The target is the pyocin activator protein PrtN.

Target sequence: MNDKILINPKTNQEYRDVPPTVAAEYLGVALNYVYEGLKKQTLPIGSAVQSDKGRWSYNIPIDRLKAYASGADISLLTTLLNKLIGSGNTINERTA

Starting minibinder: MSNLSEKAKEIAREVGREAAEELKENHESLTEDNYEDQMNQLESYGYERATDELFGDEDEELTIEEVKEMLEIAADEYFKELA

In silico complex, binder last:
Amino acid sequence: MNDKILINPKTNQEYRDVPPTVAAEYLGVALNYVYEGLKKQTLPIGSAVQSDKGRWSYNIPIDRLKAYASGADISLLTTLLNKLIGSGNTINERTA
Amino acid sequence: MSNLSEKAKEIAREVGREAAEELKENHESLTEDNYEDQMNQLESYGYERATDELFGDEDEELTIEEVKEMLEIAADEYFKELA
Repeated sequence: MNDKILINPKTNQEYRDVPPTVAAEYLGVALNYVYEGLKKQTLPIGSAVQSDKGRWSYNIPIDRLKAYASGADISLLTTLLNKLIGSGNTINERTA
Repeated sequence: MSNLSEKAKEIAREVGREAAEELKENHESLTEDNYEDQMNQLESYGYERATDELFGDEDEELTIEEVKEMLEIAADEYFKELA
């Protein structure tokens, strides 16, 4: 992974709240994928909130972005799916 | 050489000035605690405004590099206005 993308060039420190353009570059996706994914809550890297004036504010916590990129969200989803499927079906996976 | 049209550059400058005016109207200042949030707001507002004004009903999108360049322009104007 190219973690240098996550370094804020003005502070020479990692972003805490990652700009949507930086997140798109890090994930290798189109910019509108990130904006729409946050607004529709289909991309689990952060949130979007609309103000009283109708402007959107976006929040992409760096730890959420890194977890998503590394596949940690797939592990969590598999665990939750096992709970929802219930008795009689067991997915044979290793969990941490 | 910029990849942005002159209209896109004008939009970025307007976004920067408007954001600075809004901060001042709210009796706020730019701080270390809100810097990233302010820059992210400039980026997203610039992206959304430019998408609407430049392309309207066209099926075109700004690239990451175009939005980053617009942010640089907007931030420069924002800092000038706050000075």

Nothing here is measured: every structure and every effect on binding is a prediction.

Would a mutant with p.Glu22Gln and p.Tyr47Phe be expected to beat the starting binder? The binder's Glu22 forms salt bridges with target Lys53 and Arg55, while its Tyr47, on helix 2, rests against target Leu31 and Tyr35.

Result: Probably not; it is predicted to fall short. No reliable bound arrangement emerges, and the loss could stem from the missing charge, the missing hydroxyl or both. The starting binder remains the current lead.

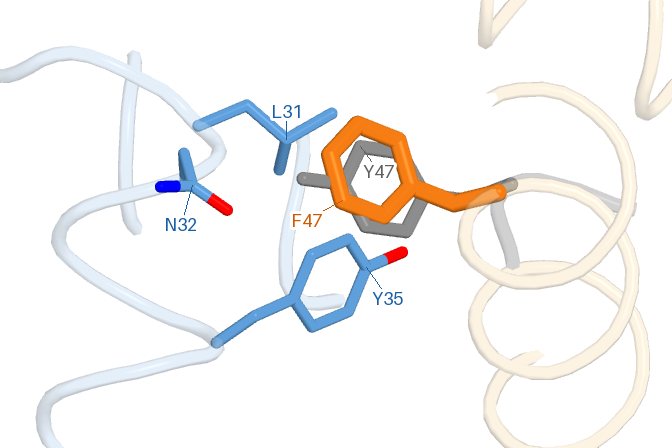
Binder p.Tyr47Phe, with the old side chain in gray, the new one in orange, and target Leu31, Asn32 and Tyr35 in blue. The close-ups each come from a single predicted structure, whose polar contacts are dashed; the text counts only contacts that most of the models share.

How would p.Glu48Gly, p.Thr63Arg and p.Lys68Ile change the binder's engagement? Glu48, on helix 2, pairs with target Lys39 and hydrogen-bonds to target Tyr58. Loop residue Thr63 grazes target Leu31, and Lys68, on helix 3, meets target Thr21 and Glu25.

Result: Predicted engagement weakens sharply. The complex cannot be modelled with confidence, plausibly because two salt bridges disappear, though glycine may also destabilize the helix.

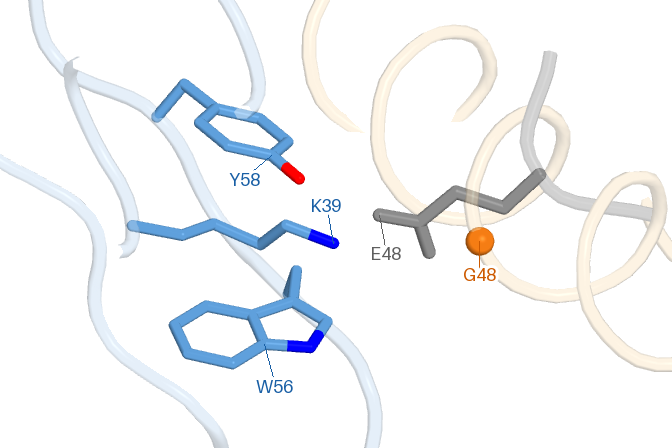
Binder p.Glu48Gly beside target Lys39, Trp56 and Tyr58.

Could p.Glu48Asp cost the binder some grip? This swap shortens the acidic side chain that reaches target Lys39 and Tyr58.

Result: No, the predicted grip tightens, and this mutant becomes the current lead. Asp48 keeps both the salt bridge and the hydrogen bond. Being one carbon shorter, it may give up less freedom of movement to make them.

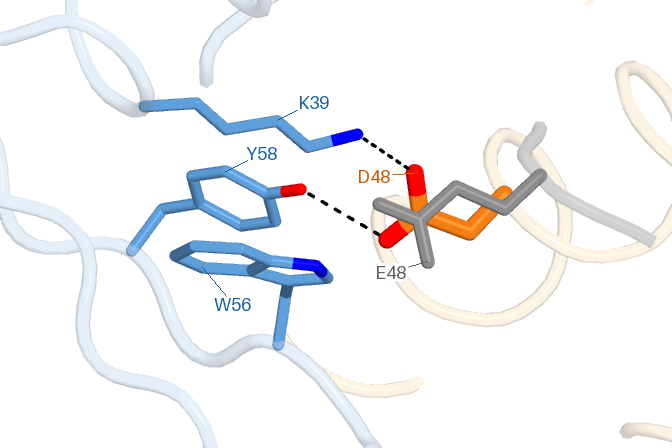
Binder p.Glu48Asp with target Lys39, Trp56 and Tyr58.

Does p.Ser44Tyr strengthen the binder's hold? In the current lead, little Ser44 on helix 2 sits against target Tyr58.

Result: No, predicted binding gets much weaker. The new ring touches target Tyr35, Trp56 and Tyr58 and hydrogen-bonds to target Lys39. However, binder Asp48 loses its bonds to Lys39 and Tyr58, and binder Asn40 loses its bond to the target's Asp17 backbone. In this setting, the ring seems to displace more than it contributes.

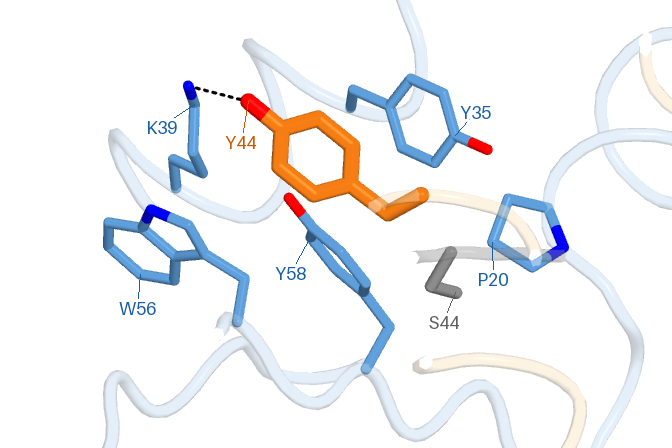
Binder p.Ser44Tyr among target Tyr35, Lys39, Trp56 and Tyr58.

Is p.Tyr47Leu worth synthesizing for tighter binding? It replaces the binder ring lying against target Leu31 and Tyr35 with a smaller, branched side chain.

Result: No, it is predicted to bind far worse. The binder finds no convincing placement, which suggests that being hydrophobic is not enough at this position.

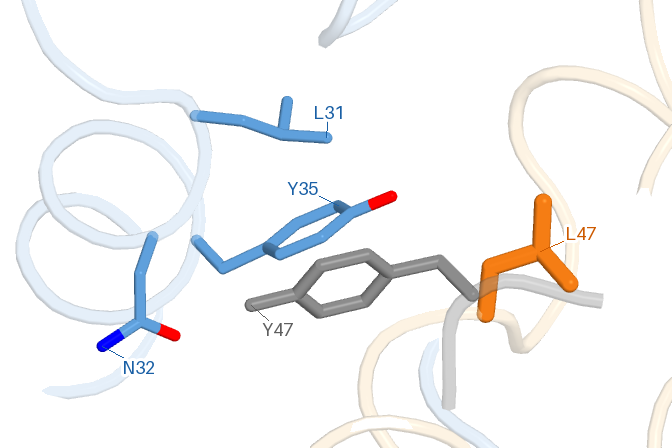
Binder p.Tyr47Leu near target Leu31, Asn32 and Tyr35.

What about p.Tyr45Met with p.Gly46Ile: good idea or bad? On the binder's helix 2, Tyr45 leans on target Arg55, while Gly46 has no lasting target contact.

Result: Neither, really. Predicted binding holds steady, so the current lead stays. Met45 still lies against Arg55, suggesting that a ring is optional there. Binder Tyr47 gains contacts with target Asn32 and Glu36, and binder Asp48 with target Trp56, to no net benefit.

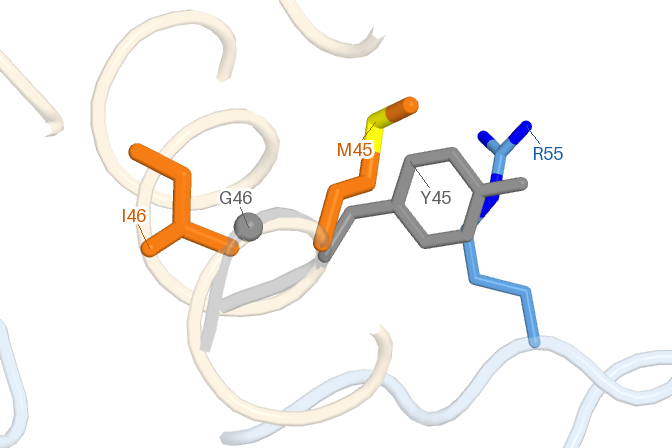
Binder p.Tyr45Met and p.Gly46Ile with target Arg55.

If built, would a mutant with p.Leu23Phe, p.Asp48Glu and p.Arg49Lys beat the current lead? Of these binder residues, only Asp48 consistently touches the target, at Lys39 and Tyr58.

Result: Probably not; it is predicted to bind less well. Glu48 keeps both partners and also rests against target Trp56, so lost contacts do not explain the drop. It fits the earlier preference for aspartate, although the other swaps could contribute.

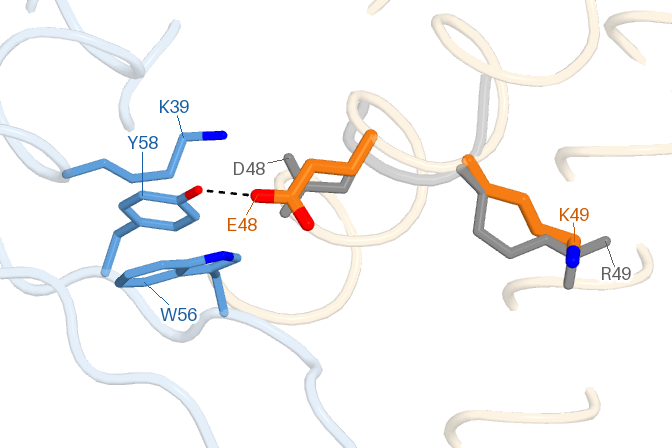
Binder p.Asp48Glu and p.Arg49Lys with target Lys39, Trp56 and Tyr58.

How would p.Tyr47Phe alone change engagement? The binder keeps the ring that meets target Leu31 and Tyr35, minus its hydroxyl.

Result: It greatly weakens predicted engagement. Phe47 touches the same residues, but binder Glu61 loses its hydrogen bond to target Asn32. The hydroxyl has no steady bonding partner in the current lead, so any role in organizing this polar edge is an inference.

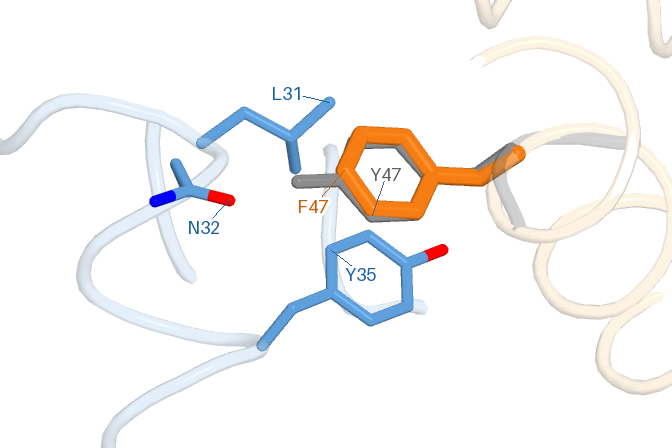
Binder p.Tyr47Phe beside target Leu31, Asn32 and Tyr35.

Could p.Lys68Arg loosen the binder's grip? Lys68, on helix 3, forms a salt bridge with target Glu25.

Result: No, the modelled grip tightens, and Arg68 joins the current lead. The salt bridge persists, although binder Asn40 loses its hydrogen bond to the target's Asp17 backbone. Arginine's broad, flat charged group may suit Glu25 better than lysine's amine does.

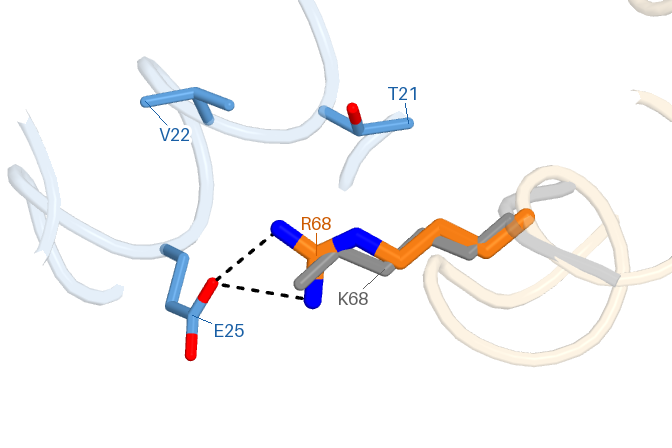
Binder p.Lys68Arg with target Thr21, Val22 and Glu25.

Do p.Asp33Glu and p.Tyr35Glu strengthen the binder's hold? Loop residue Asp33 has no regular target partner, while the binder's own Tyr35, on helix 2, lies against target Lys10 and hydrogen-bonds to it.

Result: Yes, predicted binding strengthens, and both swaps carry forward. Glu35 only brushes Lys10. Binder Asn40 regains its bond to the target's Asp17 backbone, while binder Glu43 loses one to the target's Thr21 backbone. Loose charge attraction to Lys10 might help, but neither swap can be credited alone.

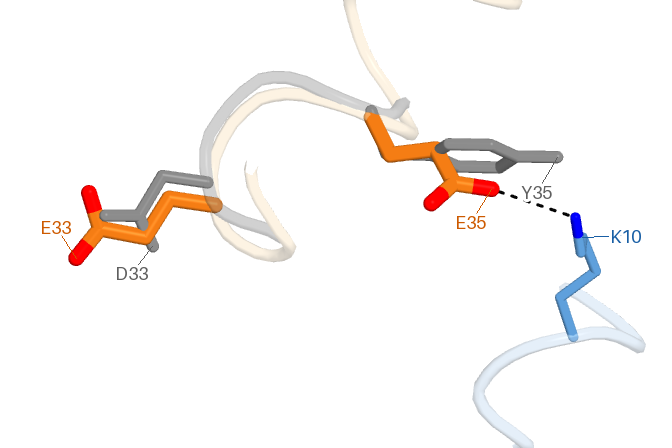
Binder p.Tyr35Glu and p.Asp33Glu with target Lys10.

Is p.Tyr47Phe worth synthesizing on this updated lead? Binder Tyr47 still nestles against target Leu31 and Tyr35.

Result: No, it is expected to bind far worse. The binder shifts, and Phe47 trades that packing for a backbone hydrogen bond with target Tyr35. New contacts appear, including a salt bridge from binder Glu18 to target Arg55, but binder Glu36 lets go of target Asn8 and Tyr15. Tyrosine may help seat the whole helix.

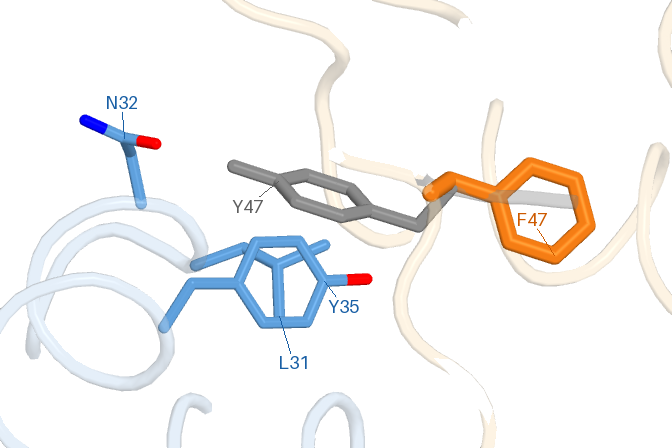
Binder p.Tyr47Phe shown with target Leu31, Asn32 and Tyr35.

And p.Ser44Tyr on the current lead: good idea or bad? Binder Ser44 now hydrogen-bonds to target Tyr35 and touches both it and target Tyr58.

Result: Neither; computed binding holds steady, and the swap is not kept. Tyr44 lies against target Tyr35, Ser57 and Tyr58, and new hydrogen bonds elsewhere reach target Arg16, Thr21 and Arg55. This time binder Asp48 keeps its partners, which may be why the ring is tolerated.

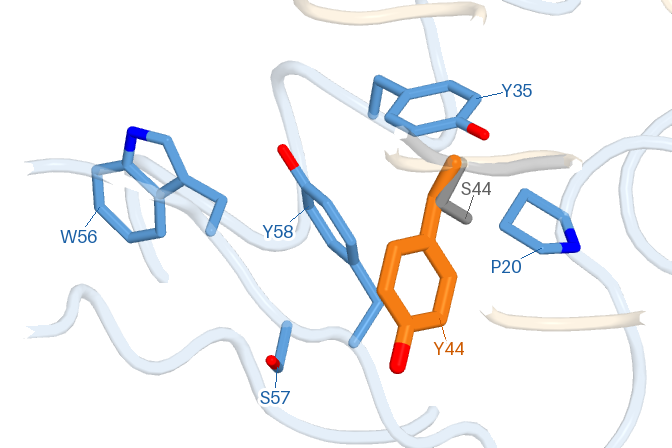
Binder p.Ser44Tyr among target Tyr35, Trp56, Ser57 and Tyr58.

Would a mutant carrying p.Asn40Trp, p.Glu43Thr and p.Ile64Trp outdo the current lead? On the binder's helix 2, Asn40 contacts target Asp17 and Pro19, and Glu43 hydrogen-bonds to target Thr21. On helix 3, Ile64 fits against target Thr21, Ala24 and Glu25.

Result: Probably not; it is predicted to fall far short, with no trustworthy bound structure. Two bulky tryptophans may crowd the interface while hydrogen bonds are lost, but the effects cannot be separated.

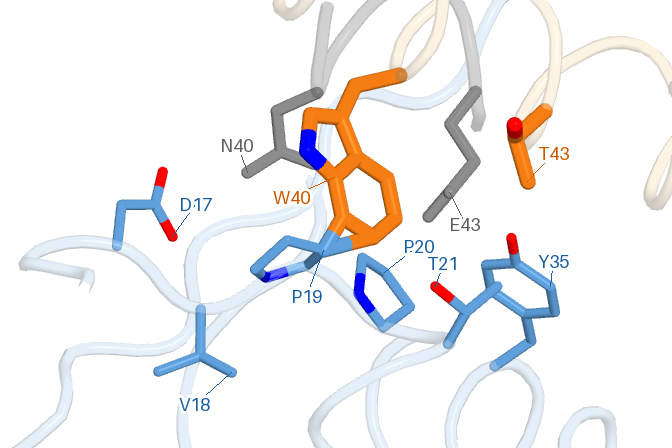
Binder p.Asn40Trp and p.Glu43Thr near target Asp17, Pro19, Thr21 and Tyr35.

How would p.Ser44Leu and p.Arg68Lys alter engagement? Binder Ser44 meets target Tyr35 and Tyr58, and binder Arg68 pairs with target Glu25.

Result: Predicted engagement becomes much weaker, and the binder's placement is uncertain. Leucine cannot supply serine's side-chain hydrogen bond and may fit awkwardly, while lysine undoes an earlier gain. Either could contribute.

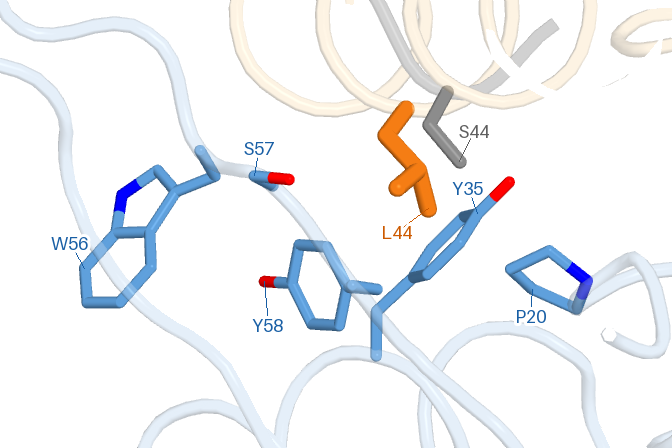
Binder p.Ser44Leu beside target Pro20, Tyr35 and Tyr58.

Could p.Glu61Asn and p.Ile64Gln cost the binder some grip? Its loop residue Glu61 hydrogen-bonds to target Asn32, and its Ile64 covers target Thr21, Ala24 and Glu25.

Result: Yes, the predicted grip loosens a great deal. Asn61 touches Asn32 without the hydrogen bond, and Gln64 only skims its patch. Losing isoleucine's nonpolar packing is a plausible cause, though that swap is not tested alone.

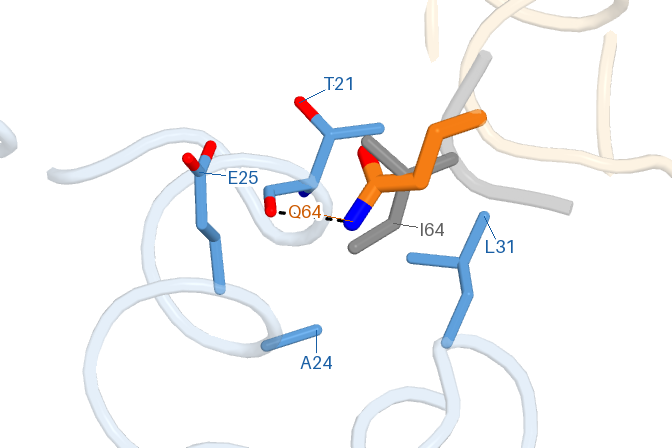
Binder p.Ile64Gln with target Thr21, Ala24, Glu25 and Leu31.

Do p.Tyr45Met, p.Glu58Ser and p.Glu61Thr strengthen the hold? Binder Tyr45 rests on target Arg55. In the binder's loop, Glu58 has no stable target contact and Glu61 bonds to target Asn32.

Result: No, predicted binding stays roughly where it was, and the current lead stands. Met45 keeps touching Arg55, and Thr61 touches Asn32 without a hydrogen bond, hinting that this bond is dispensable.

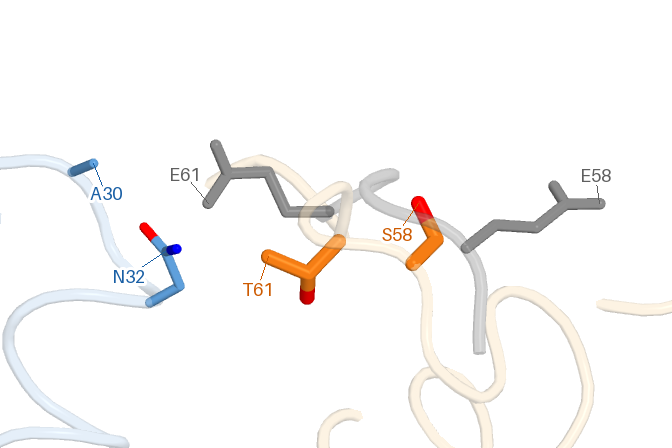
Binder p.Glu61Thr and p.Glu58Ser with target Ala30 and Asn32.

Is a mutant with p.Tyr45Met, p.Glu61His and p.Glu65Ala worth synthesizing? Binder Tyr45 and Glu61 meet target Arg55 and Asn32 respectively, while Glu65, on helix 3, has no consistent target partner.

Result: Yes, likely so. Predicted binding improves, and all three swaps enter the current lead. Met45 lies against Arg55, His61 lies against Asn32, and binder Glu43 recovers its bond to the target's Thr21 backbone. Earlier mutants containing Met45 only tie, so histidine's packing or alanine's helix preference may matter, but neither is isolated.

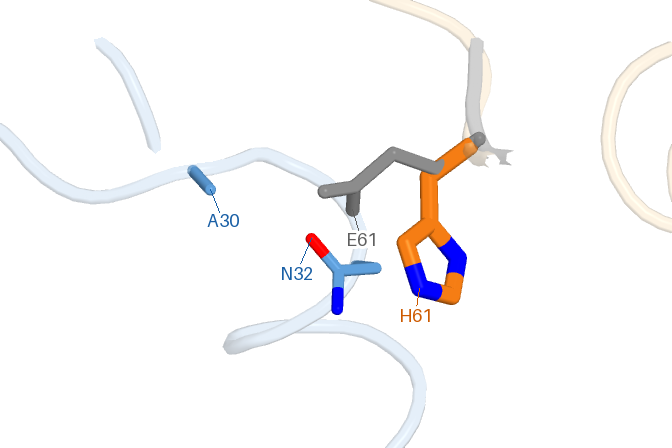
Binder p.Glu61His beside target Ala30 and Asn32.

How about p.Thr63Ser: good idea or bad? Thr63, in the binder's loop, makes only glancing contact with target Leu31.

Result: Neither, really. Predicted binding holds steady, and threonine stays. Ser63 grazes Leu31 in the same way, so the missing methyl group probably contributes little.

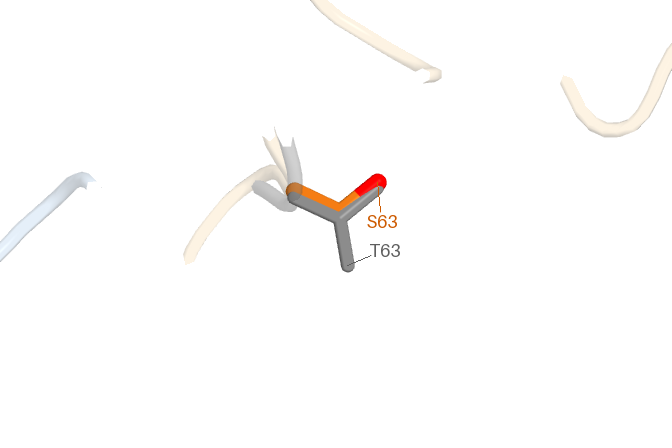
Binder p.Thr63Ser, with no target residue close enough to be drawn.

The best design overall carries p.Asp33Glu, p.Tyr35Glu, p.Tyr45Met, p.Glu48Asp, p.Glu61His, p.Glu65Ala and p.Lys68Arg. It is predicted to bind far better than the starting binder, and its interface is modelled with confidence.

Final sequence: MSNLSEKAKEIAREVGREAAEELKENHESLTEENEEDQMNQLESMGYDRATDELFGDEDEHLTIAEVREMLEIAADEYFKELA

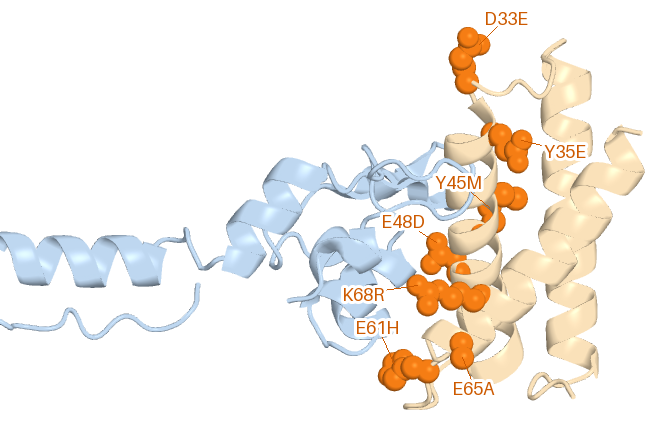
The whole final complex, with the target in pale blue, the binder in pale orange and the side chains that differ from the start as orange spheres.

So what does PrtN want from a binder? The predictions favor tyrosine at binder position 47, against target Leu31 and Tyr35, with a salt bridge on either side: short Asp48 to target Lys39, and Arg68 to target Glu25. They also favor keeping nonpolar Ile64 and Val67 over the patch around target Thr21, and polar Asn40, Glu43 and Ser44 for hydrogen bonds to target Asp17, Thr21 and Tyr35, although support for these comes mostly from contacts and combined swaps. Binder Glu18 and Glu22 complement the charge of target Arg55. The edges look more forgiving, accepting glutamate at binder position 35, methionine at 45, and histidine or threonine at 61.

The predictions argue against replacing binder Tyr47, even with phenylalanine, and against combinations that strip the salt bridges, put tryptophans at positions 40 and 64, or make position 64 polar. Extra bulk at position 44 is neutral at best: it can add contacts with the target without improving predicted binding.